Mutations in a minibinder against a Halobaculum DUF7344 protein

The binder covered a largely helical surface of its target, a DUF7344 domain-containing protein from Halobaculum, where histidines and nonpolar side chains lay among arginines and acidic residues. All structures and outcomes described here were computed, and no binding was measured.

Target sequence: MPADDVLRGPSDQSESLEEPIGRYPSTASLPEDDRHRVLASERRRHVLAIASARPAPIPLEALAAAVVAREDADPADDETRERAVISLHHVHLPLLDDHGVVEYDPNERELLA

Starting binder sequence (71 residues): PLVYRSREELVEAVIEILYELGLDPPESSDRGGWDRIWRELRRRGYLVESEDRLDELIVEAFLRIRRAAAQ

The predicted pose of the binder on its target:
């Protein structure tokens, strides 16, 4: 059993911080408390993963369908998709945009970055 | 004291809070908007255990507001 003191001890702080940053790189510059809040929601984590995997702009409707699919729900079901659109538009995208993690245009309903 | 409430009662409370706080779209300019809803629910004795649960309640509240406005 390698000692955590060798690798994890002296440089563990830097490498631990970089590991979460590598998974959600748009959160890299956030204070720890803000990063924890941003990442507390499964839906927000799905948004960040989708944003990193697809070129901008991402229309809200397409984002909602992709989020629903990641949550193992049916993106073709109109009510399921409508609920995701409401949640993203009113709750999650404004929060992410306020922290500077994404750039969301609420008038065009597009995720720009 | 904390009291367990039905989903229906929680949704109705969120609707009232939205009207009282004026948290309408766009809420993006207020970083603490969802924290305000959560704090207000707690002050009124409603327990909401997670942001995922709060998300669900907020979505249902907005759906009911939209449907009521359409009638």
């Amino acid at each position: 059993m390698p000692a955590d003191d060798v690798l994890r001890g002296p440089s563990d702080q830097s490498e631990s911080l970089e590991e979460p940053i590598g998974r959600y790189p748009s959160t890299a510059s956030l204070p720890e408390d803000d990063r924890h809040r941003v990442l507390a929601s499964e839906r927000r984590r799905h948004v960040l993963a989708i944003a990193s995997a697809r070129p901008a702009p991402i229309p809200l409707e397409a984002l909602a369908a992709a989020v629903v699919a990641r949550e193992d729900a049916d993106p073709a079901d109109d009510e399921t998709r409508e609920r995701a659109v409401i949640s993203l538009h009113h709750v999650h995208l404004p929060l992410l945009d306020d922290h500077g993690v994404v750039e969301y245009d609420p008038n065009e309903r597009e995720l720009l970055a | 004291p904390l009291v367990y409430r039905s989903r229906e009662e929680l949704v109705e409370a969120v609707i009232e809070i939205l009207y009282e706080l004026g948290l309408d779209p766009p809420e993006s300019s207020d970083r603490g908007g969802w924290d305000r809803i959560w704090r207000e629910l707690r002050r009124r004795g409603y327990l909401v255990e997670s942001e995922d649960r709060l998300d669900e309640l907020i979505v249902e509240a907005f759906l009911r507001i939209r449907r009521a406005a359409a009638q």

The starting binder met this surface mainly through its third helix, with further contacts from its second. Each mutant was made from, and compared with, the best design so far, initially the starting binder.

The mutant with leucine in place of Asp55 was predicted to bind the target worse. In the third helix, the aspartate had hydrogen-bonded to target Ser87 and His92. A leucine side chain cannot form these bonds, which may explain why the mutant could not be placed reliably on the target.

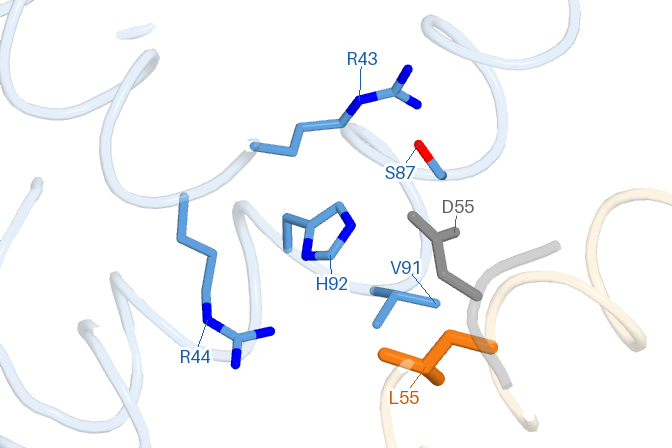
Leucine (orange) in place of Asp55 (gray), with target Arg43, Arg44, Ser87, Val91 and His92 (blue). In every panel, a dashed line is a polar contact in that particular model; some don't hold up in repeat predictions, and the text doesn't count them.

Isoleucine in place of Glu60 reduced predicted binding. This third-helix glutamate had formed a salt bridge with target Arg83, which an uncharged side chain cannot do, and the mutant's binding position was uncertain.

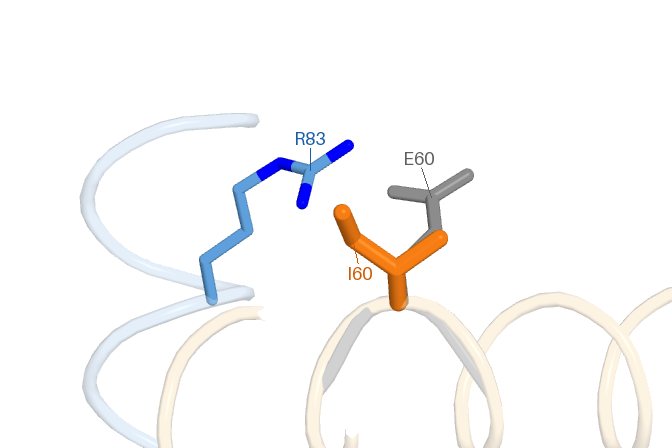
Isoleucine in place of Glu60, overlaid on the earlier pose, with target Arg83.

With lysine in place of Asp52, interaction with the target was expected to be disfavored. The third-helix aspartate had sat near the like charge of target Glu42, so a positive residue might have suited it, yet no dependable complex emerged. The contacts did not explain this result.

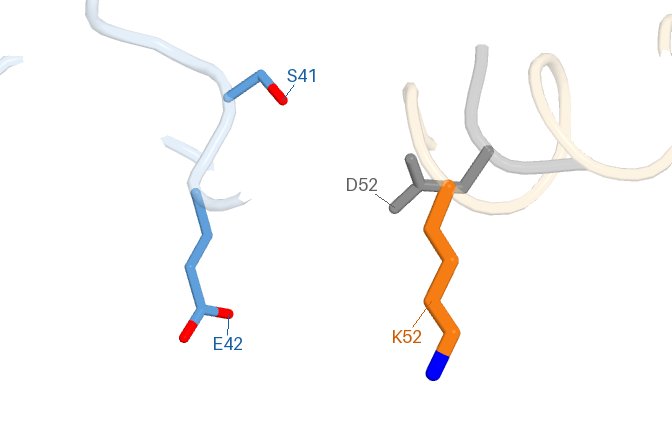
Lysine in place of Asp52, with target Ser41 and Glu42.

The mutant with glutamine in place of Glu51 seemed, as modelled, to bind less strongly than the best design so far. Glu51, in the third helix, had formed a salt bridge with target Arg44. Glutamine is similar in size but left the binder's placement in doubt, suggesting that the charge mattered.

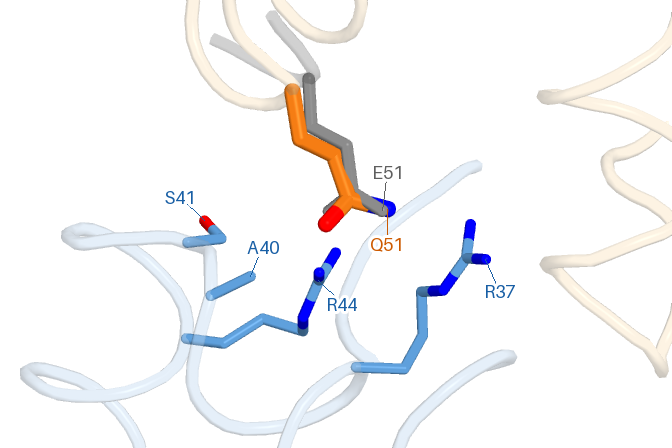
Glutamine in place of Glu51, with target Arg37, Ala40, Ser41 and Arg44.

For the binder carrying proline in place of Arg31, predicted association was on par with the best design so far. This loop arginine had only grazed target Asp98, and proline made no lasting contact, so there was apparently little to lose. Arg31 was retained.

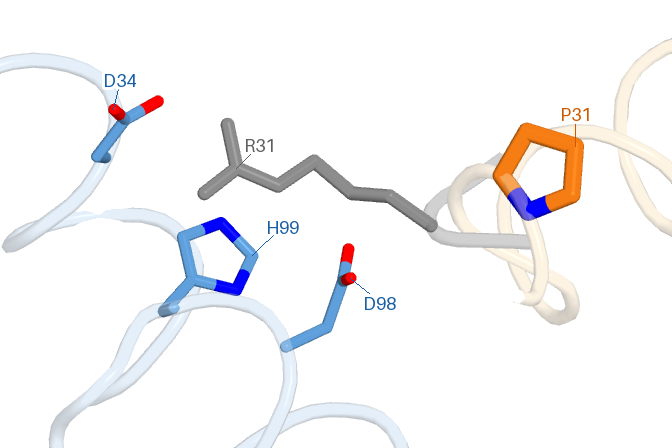
Proline in place of Arg31, with target Asp34, Asp98 and His99.

Glutamine in place of Phe62 was predicted to make the binder a looser partner. The ring had rested against target Ile86 and His90 from the third helix, whereas the mutant had no well-defined binding position. A flexible polar side chain was probably a poor substitute for that flat, nonpolar face.

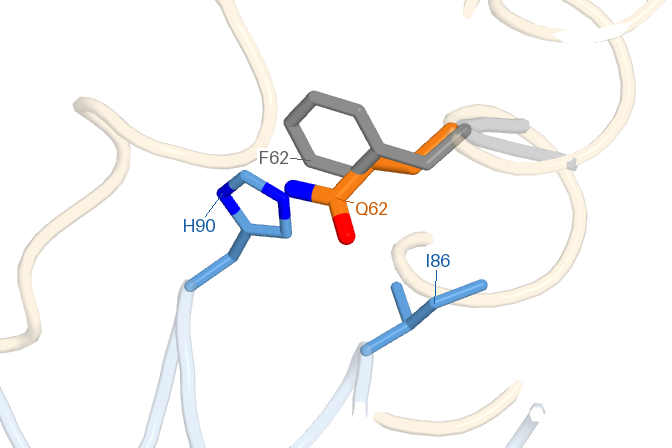
Glutamine in place of Phe62, overlaid on the earlier pose, with target Ile86 and His90.

The mutant with glutamine in place of Val59 was computed to bind worse. This third-helix valine had nestled against target Arg83, Ile86 and Ser87. Glutamine gave no convincing arrangement of the two chains, perhaps because it was too long and polar for the space.

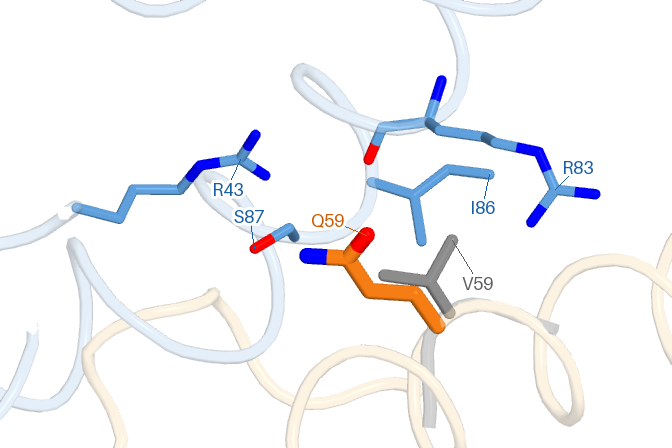
Glutamine in place of Val59, overlaid on the earlier pose, with target Arg43, Arg83, Ile86 and Ser87.

Histidine in place of Asp55 lowered predicted binding. The aspartate's hydrogen bonds to target Ser87 and His92 gave way to an uncertain complex. Histidine can form hydrogen bonds, so this result and that for leucine suggested a need for aspartate's small size or negative charge.

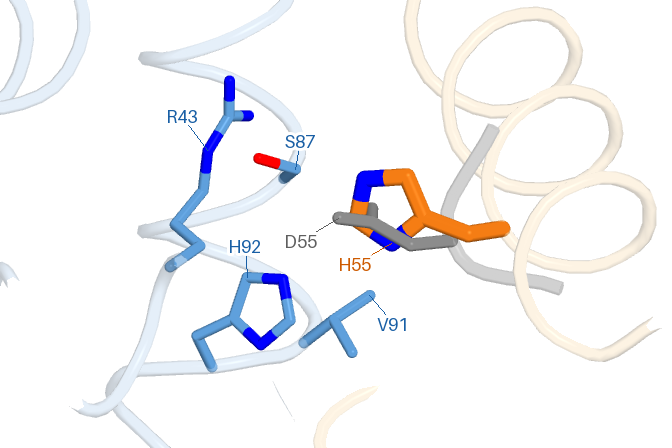
Histidine in place of Asp55, with target Arg43, Ser87, Val91 and His92.

With arginine in place of Glu51, the modelled interaction was disfavored. The mutation put a positive charge where the salt bridge to target Arg44 had been. Repulsion was a plausible cause, although the mutant's placement was too unreliable to show it.

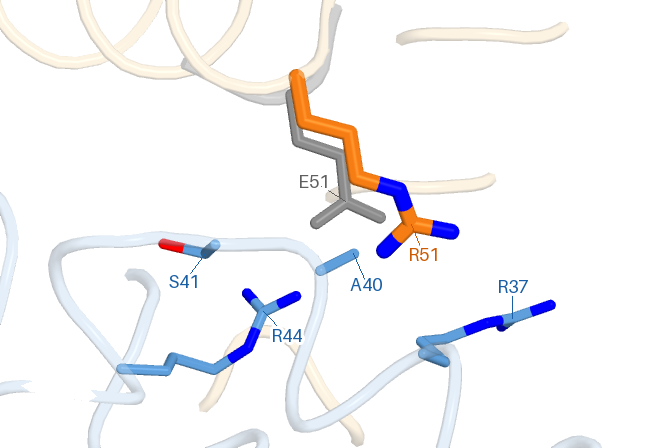
Arginine in place of Glu51, overlaid on the earlier pose, with target Arg37, Ala40, Ser41 and Arg44.

The mutant with asparagine in place of Asp52 appeared in the prediction to bind less strongly than the best design so far. It removed the like charge near target Glu42 but had no clear binding position. As with lysine, the contacts offered no reason, and the starting binder remained the reference.

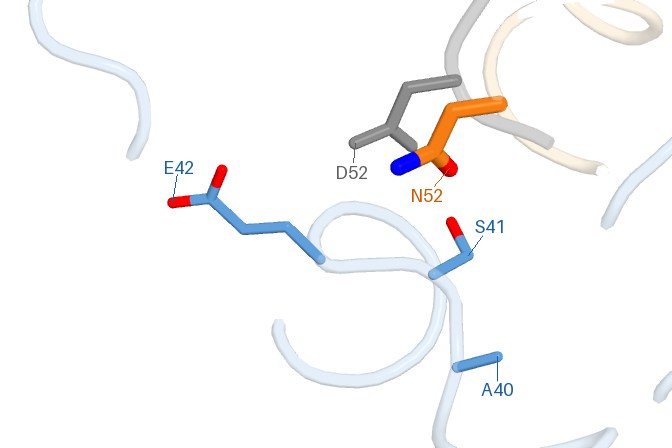
Asparagine in place of Asp52, with target Ala40, Ser41 and Glu42.

For the binder carrying serine in place of Pro25, predicted association was strongly favored over the best design so far. The loop proline had only brushed target His90, and serine made no persistent contact. Elsewhere, binder Ser29 gained a hydrogen bond to target Asn107, binder Asp55 settled against target Val91, and binder Arg67 replaced Arg7 as the like charge near target Arg83. The benefit was probably indirect, with the loop freer to adjust without proline's rigid ring. Ser25 was carried forward.

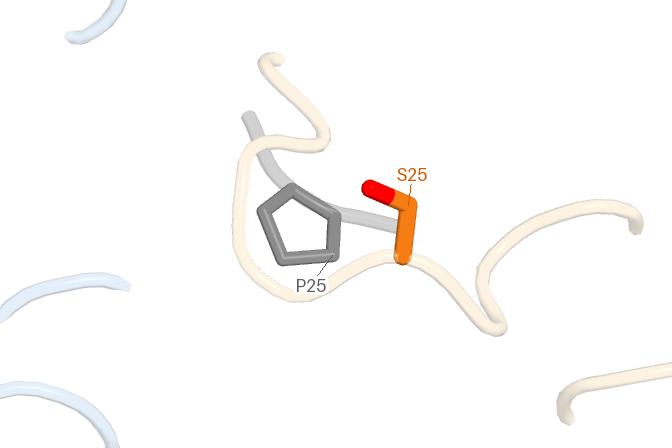
Serine in place of Pro25, with the earlier binder overlaid on the new pose.

Alanine in place of Trp34 was predicted to make the binder a tighter partner. In the second helix, tryptophan had lain against target His90, Val91, Pro94 and Leu95, of which alanine kept only Val91. However, binder Asp35 regained a salt bridge with target Arg37 seen in the starting complex, and binder Ile58 reached target Val91. The bulky ring may have hindered the fit of its neighbors. Ala34 was adopted.

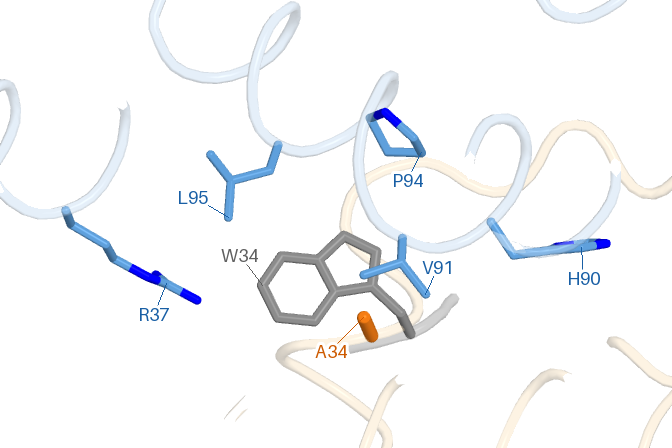
Alanine in place of Trp34, with target Arg37, His90, Val91, Pro94 and Leu95.

The mutant with lysine in place of Glu51 was predicted to bind far worse. Lysine made no stable contact, and both the salt bridge to target Arg44 and that between binder Asp35 and target Arg37 disappeared. Together with glutamine and arginine, this pointed to a need for negative charge at position 51.

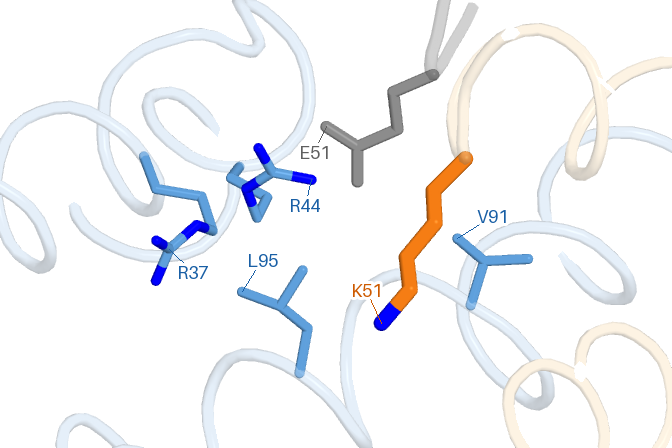
Lysine in place of Glu51, with target Arg37, Arg44, Val91 and Leu95.

Leucine in place of Ala34 greatly enhanced predicted binding. Both residues touched target Val91, so the contacts alone did not explain the gain. Leucine may have buried more nonpolar surface than alanine while avoiding the bulk of tryptophan. Leu34 was carried forward with Ser25.

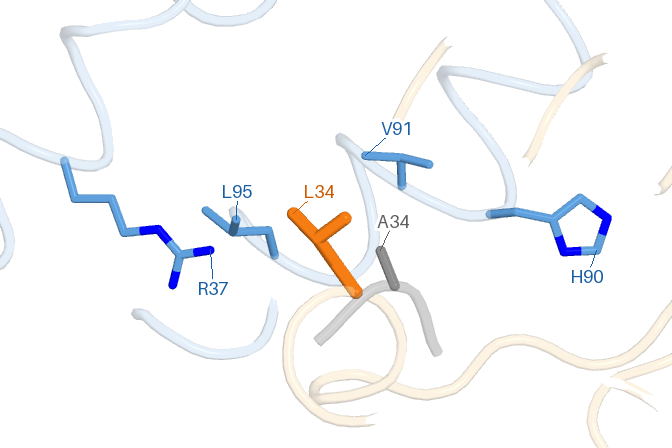
Leucine in place of Ala34, with target Arg37, His90, Val91 and Leu95.

With tyrosine in place of Arg31, interaction was computed to be disfavored. By this stage the arginine formed a salt bridge with target Asp97 and leaned on Asp98. Tyrosine touched target Pro94, Asp97 and Pro106 and hydrogen-bonded to the backbone of Tyr104. Meanwhile, binder Pro26 lost its backbone hydrogen bond to target His89, and binder Asp55 its packing against target His92. The new contacts apparently did not repay these losses and the missing charge pair.

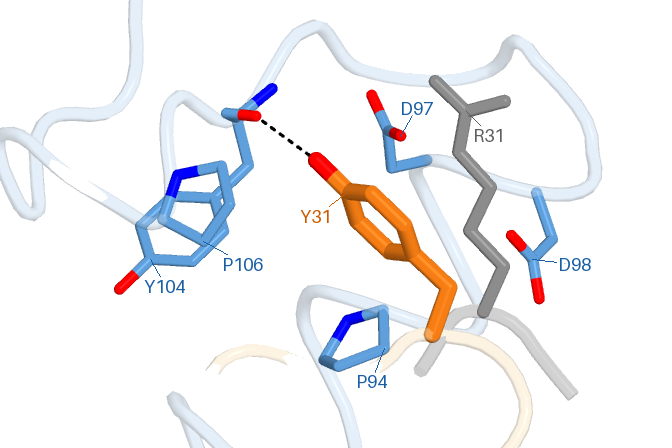
Tyrosine in place of Arg31, with target Pro94, Asp97, Asp98, Tyr104 and Pro106.

The mutant with tryptophan in place of Glu60 seemed, as modelled, to bind about as strongly as the best design so far. The ring lay against target Arg83, replacing the salt bridge. Binder Arg7 no longer sat near that arginine, Leu63 lost contact with it, and binder Asp55 stopped packing against target His92. A broad aromatic face may have compensated for the lost charge where isoleucine, in the starting binder, could not. Glu60 was retained.

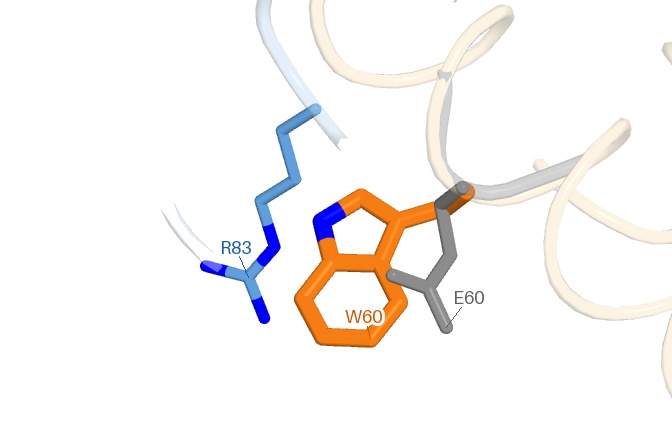
Tryptophan in place of Glu60, with target Arg83.

For the binder carrying threonine in place of Asp35, predicted association was strongly disfavored relative to the best design so far. The second-helix salt bridge to target Arg37 dwindled to a glancing contact. Binder Ser28 also lost a backbone hydrogen bond to target His89, and a new salt bridge between binder Arg31 and target Asp98 apparently could not compensate.

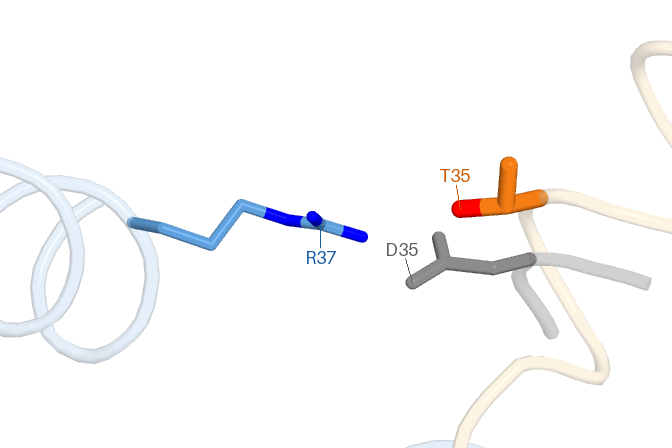
Threonine in place of Asp35, with target Arg37.

Aspartate in place of Glu60 was predicted to leave the binder an essentially unchanged partner. The shorter acid kept the salt bridge with target Arg83, which probably sufficed, although binder Asp55 no longer rested against target His92. The mutation was not adopted.

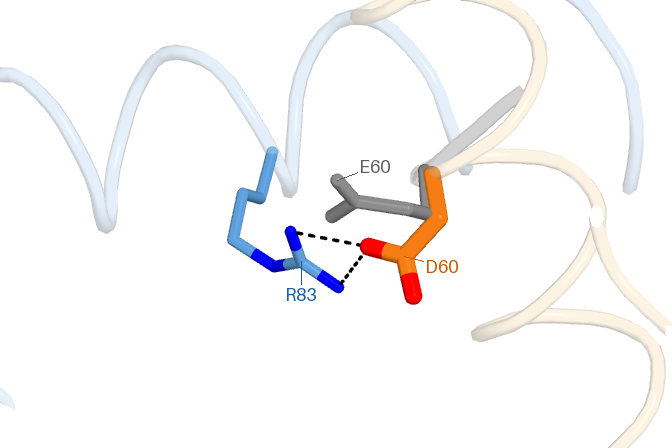
Aspartate in place of Glu60, with target Arg83.

The best design overall carried serine in place of Pro25 and leucine in place of Trp34. It was predicted to bind far better than the starting binder, and its interface was modelled with confidence.

Final binder sequence: PLVYRSREELVEAVIEILYELGLDSPESSDRGGLDRIWRELRRRGYLVESEDRLDELIVEAFLRIRRAAAQ

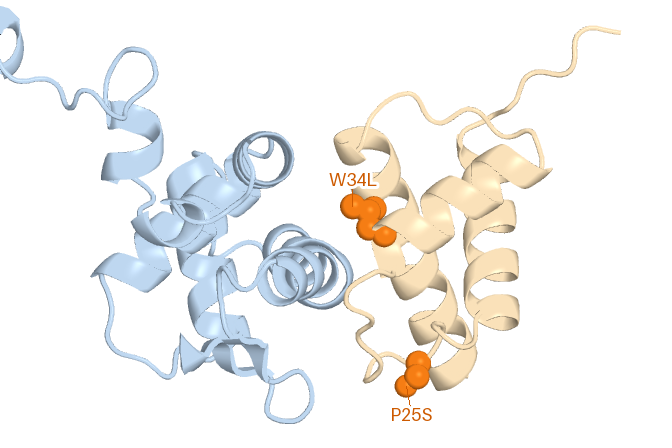
The final complex, with the target pale blue, the binder pale orange and the changed side chains, Ser25 and Leu34, as orange spheres.

The predictions favored a binder that met the target's arginines with acids, above all Asp35 opposite target Arg37 and Glu51 opposite target Arg44. Position 60, facing target Arg83, accepted either acid or tryptophan, but fared worse with isoleucine. Binder Asp55 suited target Ser87 and His92, and binder Arg31 suited target Asp97. Nonpolar side chains were preferred over target Ile86, His90 and Val91, namely the binder's compact Val59, aromatic Phe62 and medium-sized Leu34. Serine was favored at position 25, in a loop whose backbone hydrogen-bonded to target His89, His90 and Arg109. The predictions argued against proline at 25, tryptophan at 34, glutamine at 59 or 62, and removing the acid at 35, 51, 52 or 55, even though Asp52 lay beside a like charge.